The target is a DUF4325 domain-containing protein: MKIEKINVLCKYSINIEKNKFIIKGDGLFSKEDAEDYIKIFQNAIKTTDVKDLILIIDNGQFRMSFPDTKSFYENVCNAYINAEFKEKYIIMPENDIAKIQIRKNADRIFDYIKVISDINVIE

The starting binder is a nanobody, numbered sequentially along its chain: DVQLVESGGGLVQPGGSLRLSCAASGDISNIVRNGWYRQAPGKQRELVATIDIRGNTDYADSVKGRFTISRDNAKNTVYLQMNSLRPEDTAVYYCNALKAVRRYKLKDYWGQGTLVTVSS

A model of the two together, with the target as the first chain:
Amino acid sequence: MKIEKINVLCKYSINIEKNKFIIKGDGLFSKEDAEDYIKIFQNAIKTTDVKDLILIIDNGQFRMSFPDTKSFYENVCNAYINAEFKEKYIIMPENDIAKIQIRKNADRIFDYIKVISDINVIE
Amino acid sequence: DVQLVESGGGLVQPGGSLRLSCAASGDISNIVRNGWYRQAPGKQRELVATIDIRGNTDYADSVKGRFTISRDNAKNTVYLQMNSLRPEDTAVYYCNALKAVRRYKLKDYWGQGTLVTVSS
């Protein structure tokens, strides 16, 4: 399965390869882009049997464009934690501001989801 | 390859106003967003106002209705008009430019910061 959405300043995709469910967000996300991203993820986990899949959240090039991102991070954090994947991994953004925003607003995610440097560290 | 120079900070009484300026020079092509951040002592830097290439603005709830971001494209200058200032607005204010260096890859450029102190 492959889902892809391309906007002016951002792109996001869901790609299932082998046993991996890979969600990737690149570029500058508006509030609308961020809300759409959550809805697409939630719909994909409702329509896909994910219990034997490994979730990989690729935020390497991810950035939000707007202030007051706390409620978005709380919502997406809950969606990731509550989804019944076999294992869960996150690639943190390269950008320091984006990295700080995740650690500040979604710190709880690290109790449930392991940080990796890139997808290749997973078998 | 983008230089940002802030000005306009200072000491002001509660309820007062200040206007911050951020002049941009160098290779300013592909700037996709300008922003003002602030950092209070002992706190992390936070985004308070943004303006995109279409002129759409967004604000943190804490400054909404009091702060206005604007841009003069002829002068390559971004402004932050700060009205009804409160002691909690005390911070170093940083101008930010976000440049698309290739499709979906972004680079931040920062000014040196200008101190705003709101005190009676």

All structures and binding effects described here are predicted by computation rather than measured.

The first step makes the swaps R33L, I53S and K107P. The binder's Arg33, in CDR1, hydrogen-bonds to the backbone of target Ser65 and lies near the like-charged target Arg63, while its Ile53 and Lys107 make no lasting contact. The variant ranks about the same, so the starting design remains the running best. Leu33 rests against the target's Leu28 and Ser65, and relief from charge repulsion may offset the lost hydrogen bond.

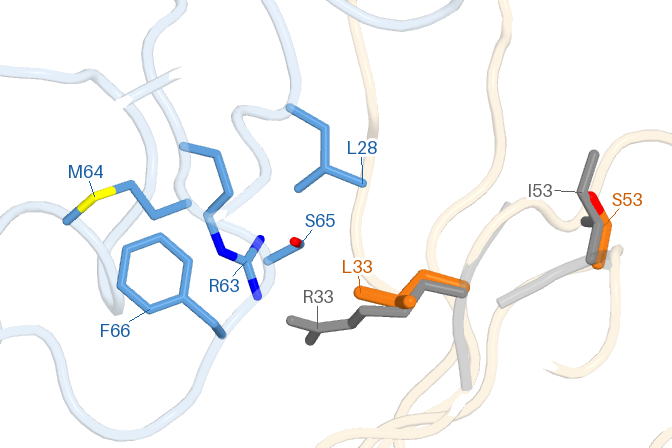
R33L and I53S, with old side chains in gray, new ones in orange, and target residues including Leu28, Arg63 and Ser65 in blue. Dashes in these pictures mark polar contacts in a single prediction; a bond that most other predictions lack is treated as absent in the text.

The next step combines R33W with A100L and Y104F in CDR3. Arg33 meets target Ser65, Ala100 has no steady partner, and Tyr104 lies against the target's Leu9, Cys10, Lys11 and Asp26. This design ranks better and becomes the running best. Trp33 keeps the backbone hydrogen bond and adds packing on target Leu28, without the positive charge. Leu100 grazes target Leu9, while Phe104 extends to target Ile6 and forms a backbone-to-backbone hydrogen bond with target Gly27. Target Arg63 gains a hydrogen bond with binder Asn96 and loses touch with Leu106. Either new aromatic residue could explain the gain.

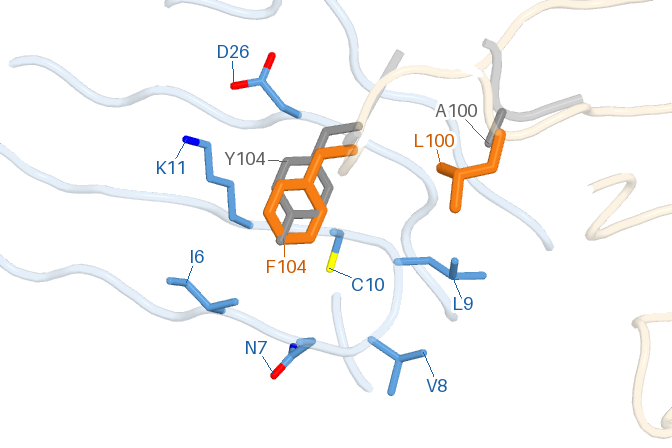
Y104F and A100L beside target Ile6, Leu9, Cys10, Lys11 and Asp26.

L100K and F104H follow, replacing the leucine that grazes target Leu9 and the phenylalanine that covers the patch around it. Predicted binding is weaker, and neither swap is kept. Lys100 finds no steady partner, and His104 touches only target Lys11. A smaller, more polar ring probably suits this partly hydrophobic patch less well.

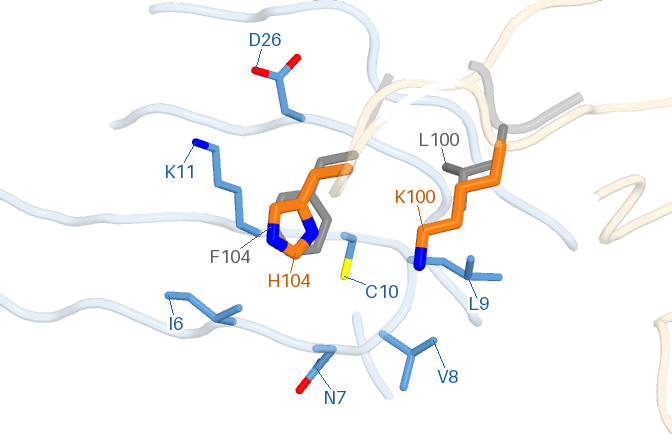
F104H and L100K near target Leu9, Cys10 and Lys11.

D58Q, N96Y and F104I come next. In the running best, Asp58 of CDR2 forms a salt bridge with target Lys31 and touches target Pro67, Asn96 bonds to target Arg63, and Phe104 covers the target's Leu9 patch. The variant ranks far worse and is dropped. It cannot be placed reliably on the target, so contacts cannot show which swap is responsible.

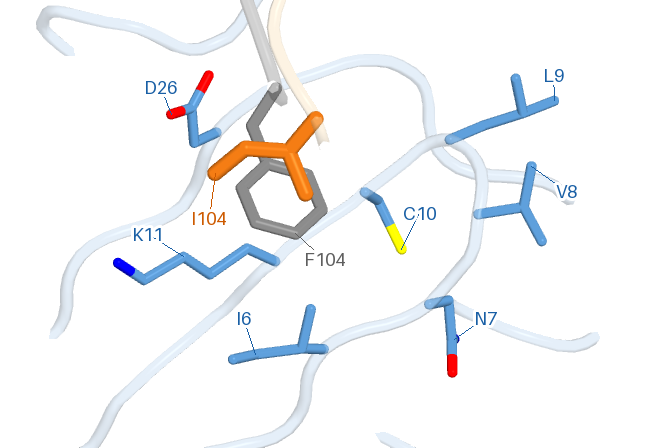
F104I with target Ile6 through Lys11 and Asp26.

The swaps L98I and D108Y both fall in CDR3. Leu98 sits against the target's Leu28 and Arg63, while Asp108 forms a salt bridge with that arginine and a hydrogen bond with target Asn95. The design is predicted to bind far more weakly and is discarded. No dependable binding geometry emerges, though removal of the salt bridge is a plausible cause.

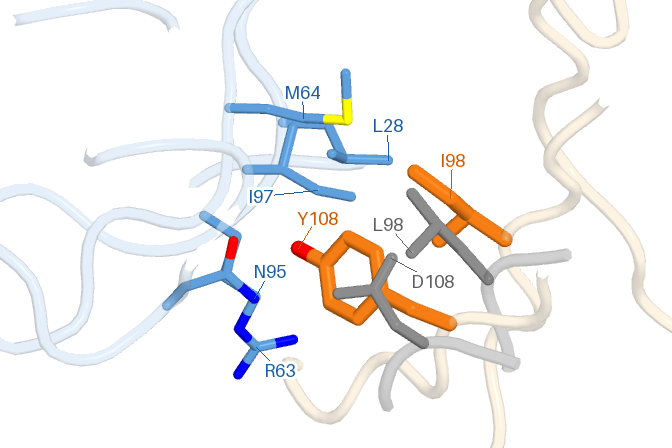
D108Y and L98I near target Leu28, Arg63 and Asn95.

Another step pairs D58I with L100I. Asp58 contacts the target's Lys31 and Pro67, and Leu100 lightly brushes target Leu9. The result ranks far worse, leaving the running best in place. Its position on the target is uncertain. Isoleucine branches close to the backbone and might fit poorly at either site.

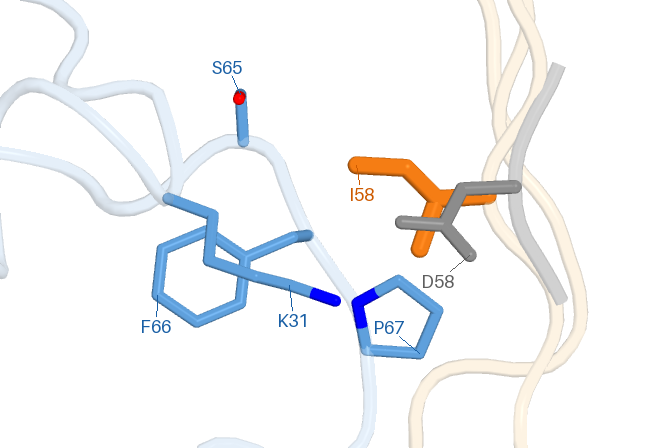
D58I, overlaid on the earlier design's pose, with target Lys31 and Pro67.

Y59F and D108G alter a CDR2 tyrosine that skims the target's Pro67 and Asp68, and the aspartate that holds the target's Arg63 and Asn95. Modelled binding is far weaker, and the pair is set aside. The complex has no trustworthy arrangement, but glycine cannot replace the aspartate's bonds, which makes D108G the likelier cause.

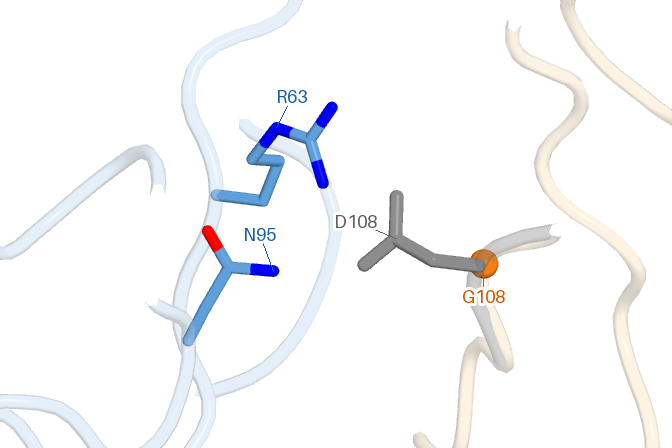
D108G, overlaid on the earlier design's pose, with target Arg63 and Asn95.

T50S, D58L and L98D are tried together. Thr50 in CDR2 lightly touches the target's Ser65 and Pro67, Asp58 pairs with target Lys31, and Leu98 meets the target's Leu28 and Arg63. This combination ranks far worse and is not kept. With no reliable placement the cause stays open, although burying a charge beside target Leu28 could be costly.

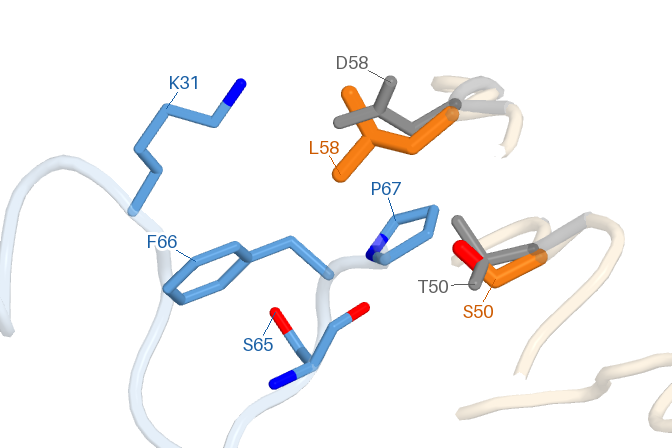
D58L and T50S, overlaid on the earlier design's pose, with target Lys31, Ser65 and Pro67.

L98E and D108Q move a negative charge within CDR3, changing the leucine that leans on target Arg63 and the aspartate that pairs with it. The variant is predicted to bind more weakly, so the running best stands. Glu98 takes over the salt bridge and Gln108 still bonds to target Asn95. However, position 98 leaves target Leu28, and binder Asn96 loses its bond to the arginine. A relocated salt bridge apparently does not make up for the surrounding contacts.

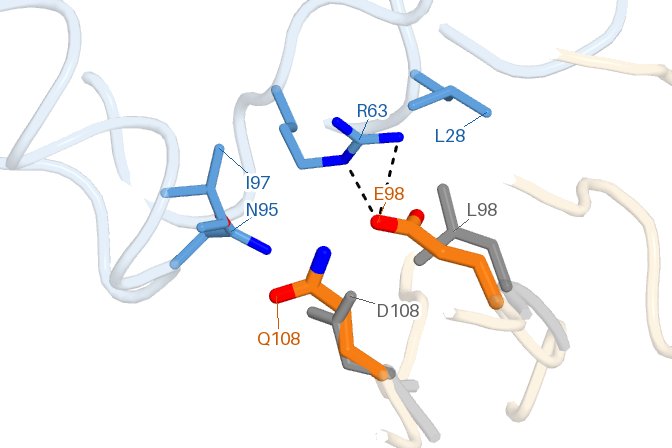
L98E and D108Q beside target Leu28, Arg63 and Asn95.

In CDR2, T50A and D58N replace the threonine at the edge of target Ser65 and Pro67, and the aspartate that bridges to target Lys31. The design ranks better, and both swaps enter the running best. Ala50 just reaches target Ser65. Asn58 gives up the salt bridge but stays against target Pro67, where binder Ala60 now joins it. The bridge thus seems dispensable, perhaps because exposed charges interact nearly as well with water.

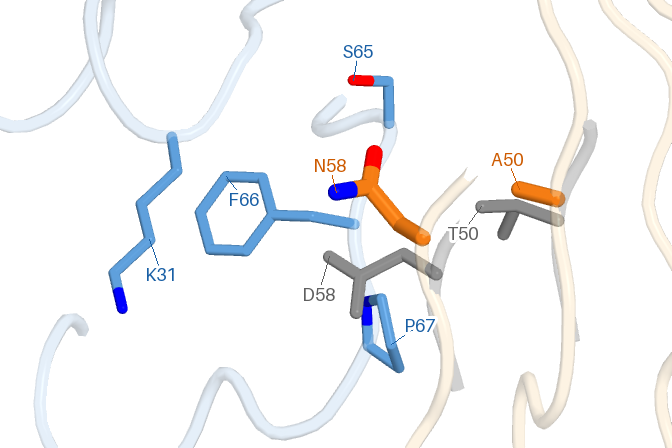
D58N and T50A near target Lys31, Ser65, Phe66 and Pro67.

The following step makes Y59K, L98W and L100A. Tyr59 skims the target's Pro67 and Asp68, Leu98 lies against its Leu28 and Arg63, and Leu100 grazes its Leu9. Far weaker binding is predicted, and the swaps are dropped. No convincing complex is found; tryptophan may be too bulky at position 98.

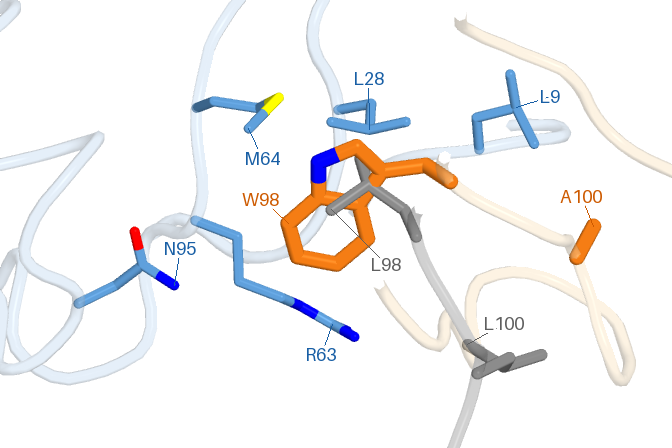
L98W and L100A with target Leu9, Leu28 and Arg63.

L98F, F104Y and L106F enlarge CDR3 side chains. Leu98 touches the target's Leu28 and Arg63, Phe104 its Leu9 patch, and Leu106 its Gly27 and Leu28. The variant ranks far worse and is rejected. The binder shifts on the target: Phe98 and Trp33 lose target Leu28, Trp33 loses its bond to target Ser65, and the backbone of Tyr104 bonds to target Val8 instead of Gly27. Phe106 adds contact with target Leu9, but the extra bulk probably pushes the loops out of register.

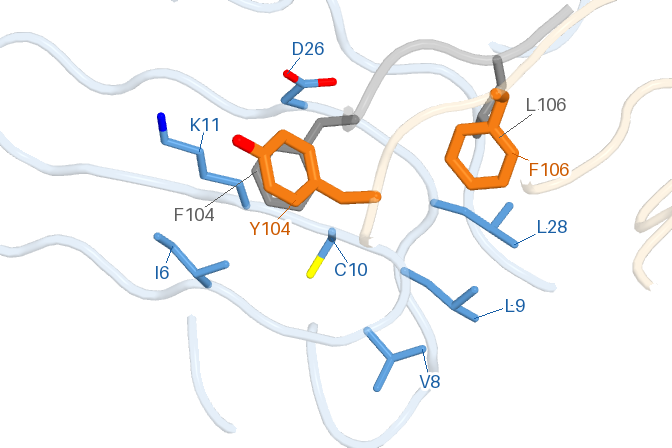
F104Y and L106F beside target Val8, Leu9, Asp26 and Leu28.

Next come I53Y and R103A. Ile53 in CDR2 has no stable contact, and Arg103 in CDR3 only brushes target Ile6. The design ranks worse and is not carried forward. Tyr53 reaches target Leu9, but hydrogen bonds disappear between binder Asn96 and target Arg63, and between binder Asp61 and target Asp68. These indirect losses may outweigh the new packing.

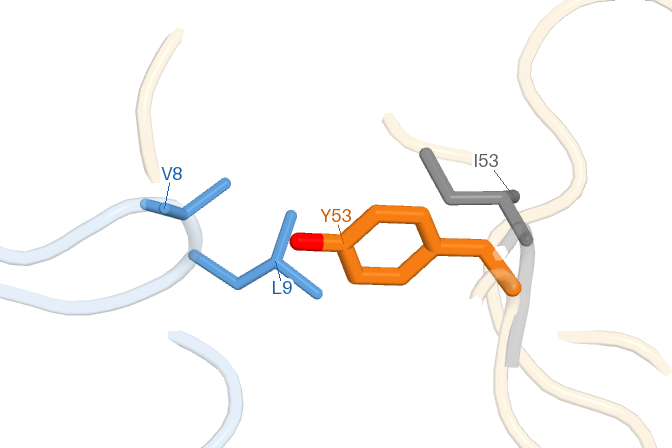
I53Y near target Val8 and Leu9.

V32N in CDR1 and F104S put polar side chains in place of hydrophobic ones that both rest on target Leu9. Binding is predicted to be far weaker, and the running best is unchanged. Asn32 still meets that leucine, but Ser104 touches only target Cys10. Serine is probably too small to cover the patch.

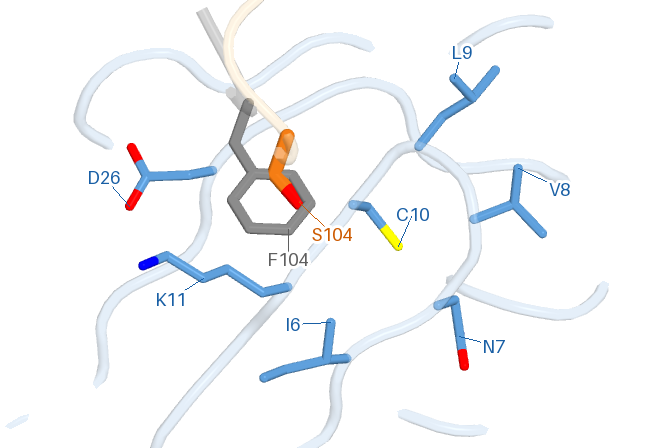
F104S with target Ile6, Leu9, Cys10 and Asp26.

A50S and F104Y each add a hydroxyl, to the alanine that grazes target Ser65 and to the ring on the target's Leu9 patch. The pair ranks far worse and is discarded. Ser50 gains a hydrogen bond to the backbone of target Ser65, while Tyr104 loses target Ile6 and the backbone bond to target Gly27. That bond is absent from the earlier Tyr104 designs too, suggesting that the hydroxyl changes how the loop sits.

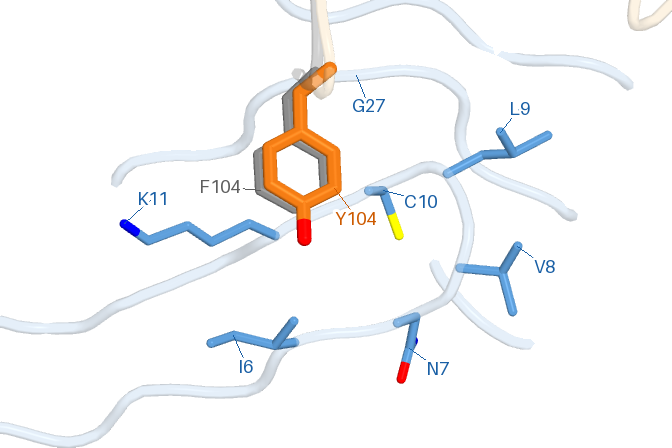
F104Y beside target Ile6, Leu9, Cys10 and Gly27.

F104W and K105S change the same ring and its neighbor Lys105, which lies against target Gln61. This design is predicted to bind more weakly and is left behind. Trp104 keeps the phenylalanine's contacts and adds a hydrogen bond to the backbone of target Cys10, whereas Ser105 has no steady partner. The cost could come from the larger ring or the missing lysine.

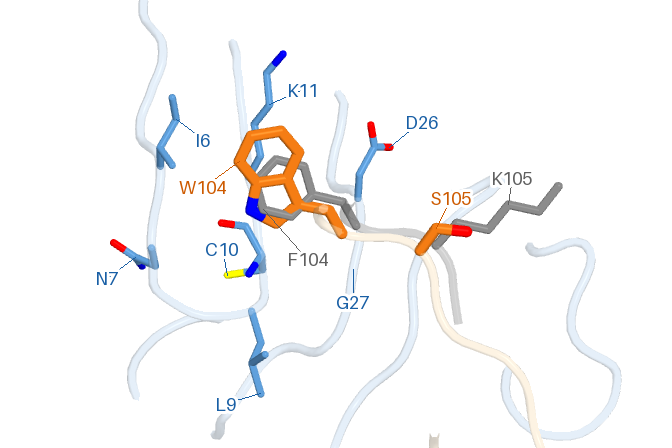
F104W and K105S near target Leu9, Cys10, Asp26 and Gly27.

L98V and L106V shorten the CDR3 leucines that share target Leu28, with Leu98 also touching target Arg63 and Leu106 target Gly27. The variant is predicted to bind more tightly and becomes the running best. Val98 keeps target Leu28, Val106 now meets target Arg63, and the binder's framework Arg45 reaches target Ile97. Binder Ala60 leaves target Pro67, and binder Asp61 parts from target Asp68, ending both a hydrogen bond and a like-charge approach. Smaller side chains may let the binder settle more comfortably.

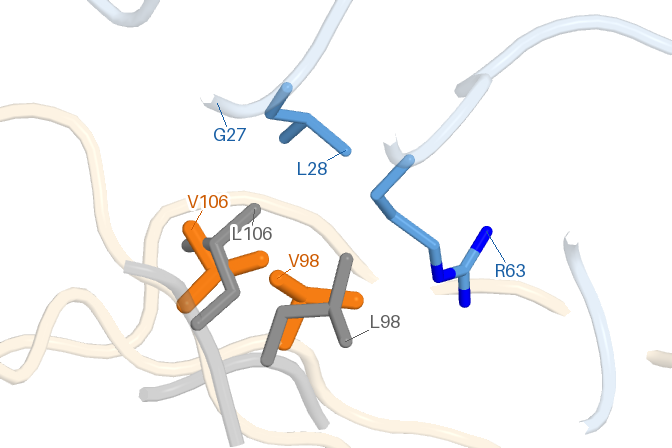
L106V and L98V with target Gly27, Leu28 and Arg63.

F104T and V106G trim the ring on the target's Leu9 patch and the valine against target Arg63. The design ranks far worse, and neither swap is retained. Thr104 touches target Cys10 and bonds through its backbone to target Val8. Gly106 makes no lasting contact, and binder Asp108 loses its bond to target Asn95. Too much hydrophobic surface has probably been removed.

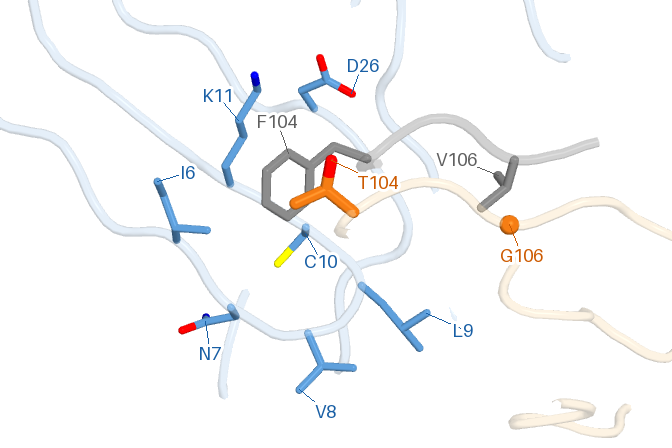
F104T and V106G with target Val8, Leu9, Cys10 and Asp26.

The overall best design carries R33W, T50A, D58N, L98V, A100L, Y104F and L106V, and ranks far better than the start, with a confidently predicted interface: DVQLVESGGGLVQPGGSLRLSCAASGDISNIVWNGWYRQAPGKQRELVAAIDIRGNTNYADSVKGRFTISRDNAKNTVYLQMNSLRPEDTAVYYCNAVKLVRRFKVKDYWGQGTLVTVSS

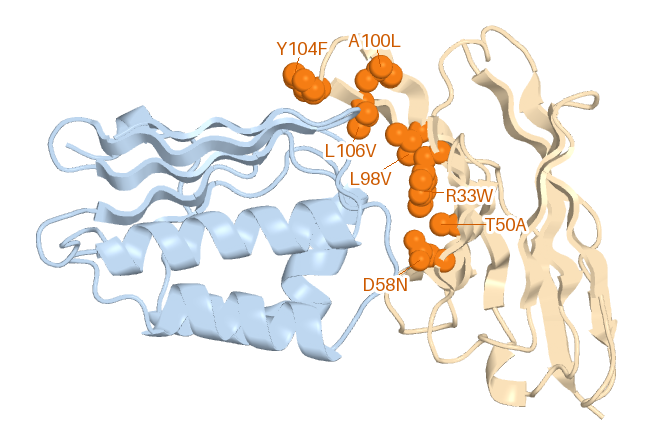
The final complex, with the target in pale blue, the binder in pale orange and the changed side chains as orange spheres.

Since every swap came with others, the preferences at single positions are inferences. The predictions favor phenylalanine at binder position 104, covering the target's Ile6, Leu9, Cys10, Lys11 and Asp26, with the binder's Val32 and Leu100 alongside. They favor compact hydrophobic residues at 98 and 106, against the target's Leu28 and Arg63, and tryptophan at 33 to combine packing with a bond to target Ser65. Target Arg63 is best served by the binder's acidic Asp108, supported by hydrogen bonds from Tyr37 and Asn96.

Near the target's Ser65 to Pro67 loop, a small Ala50 and a neutral, polar Asn58 are preferred. The framework completes the interface, with Leu47 on that loop, Arg45 and Trp110 on target Ile97, and Glu46 paired with target Lys104. The predictions disfavor designs that replace Phe104 or Asp108, put an aromatic or acidic residue at 98, make 58 hydrophobic, or reduce 106 to glycine.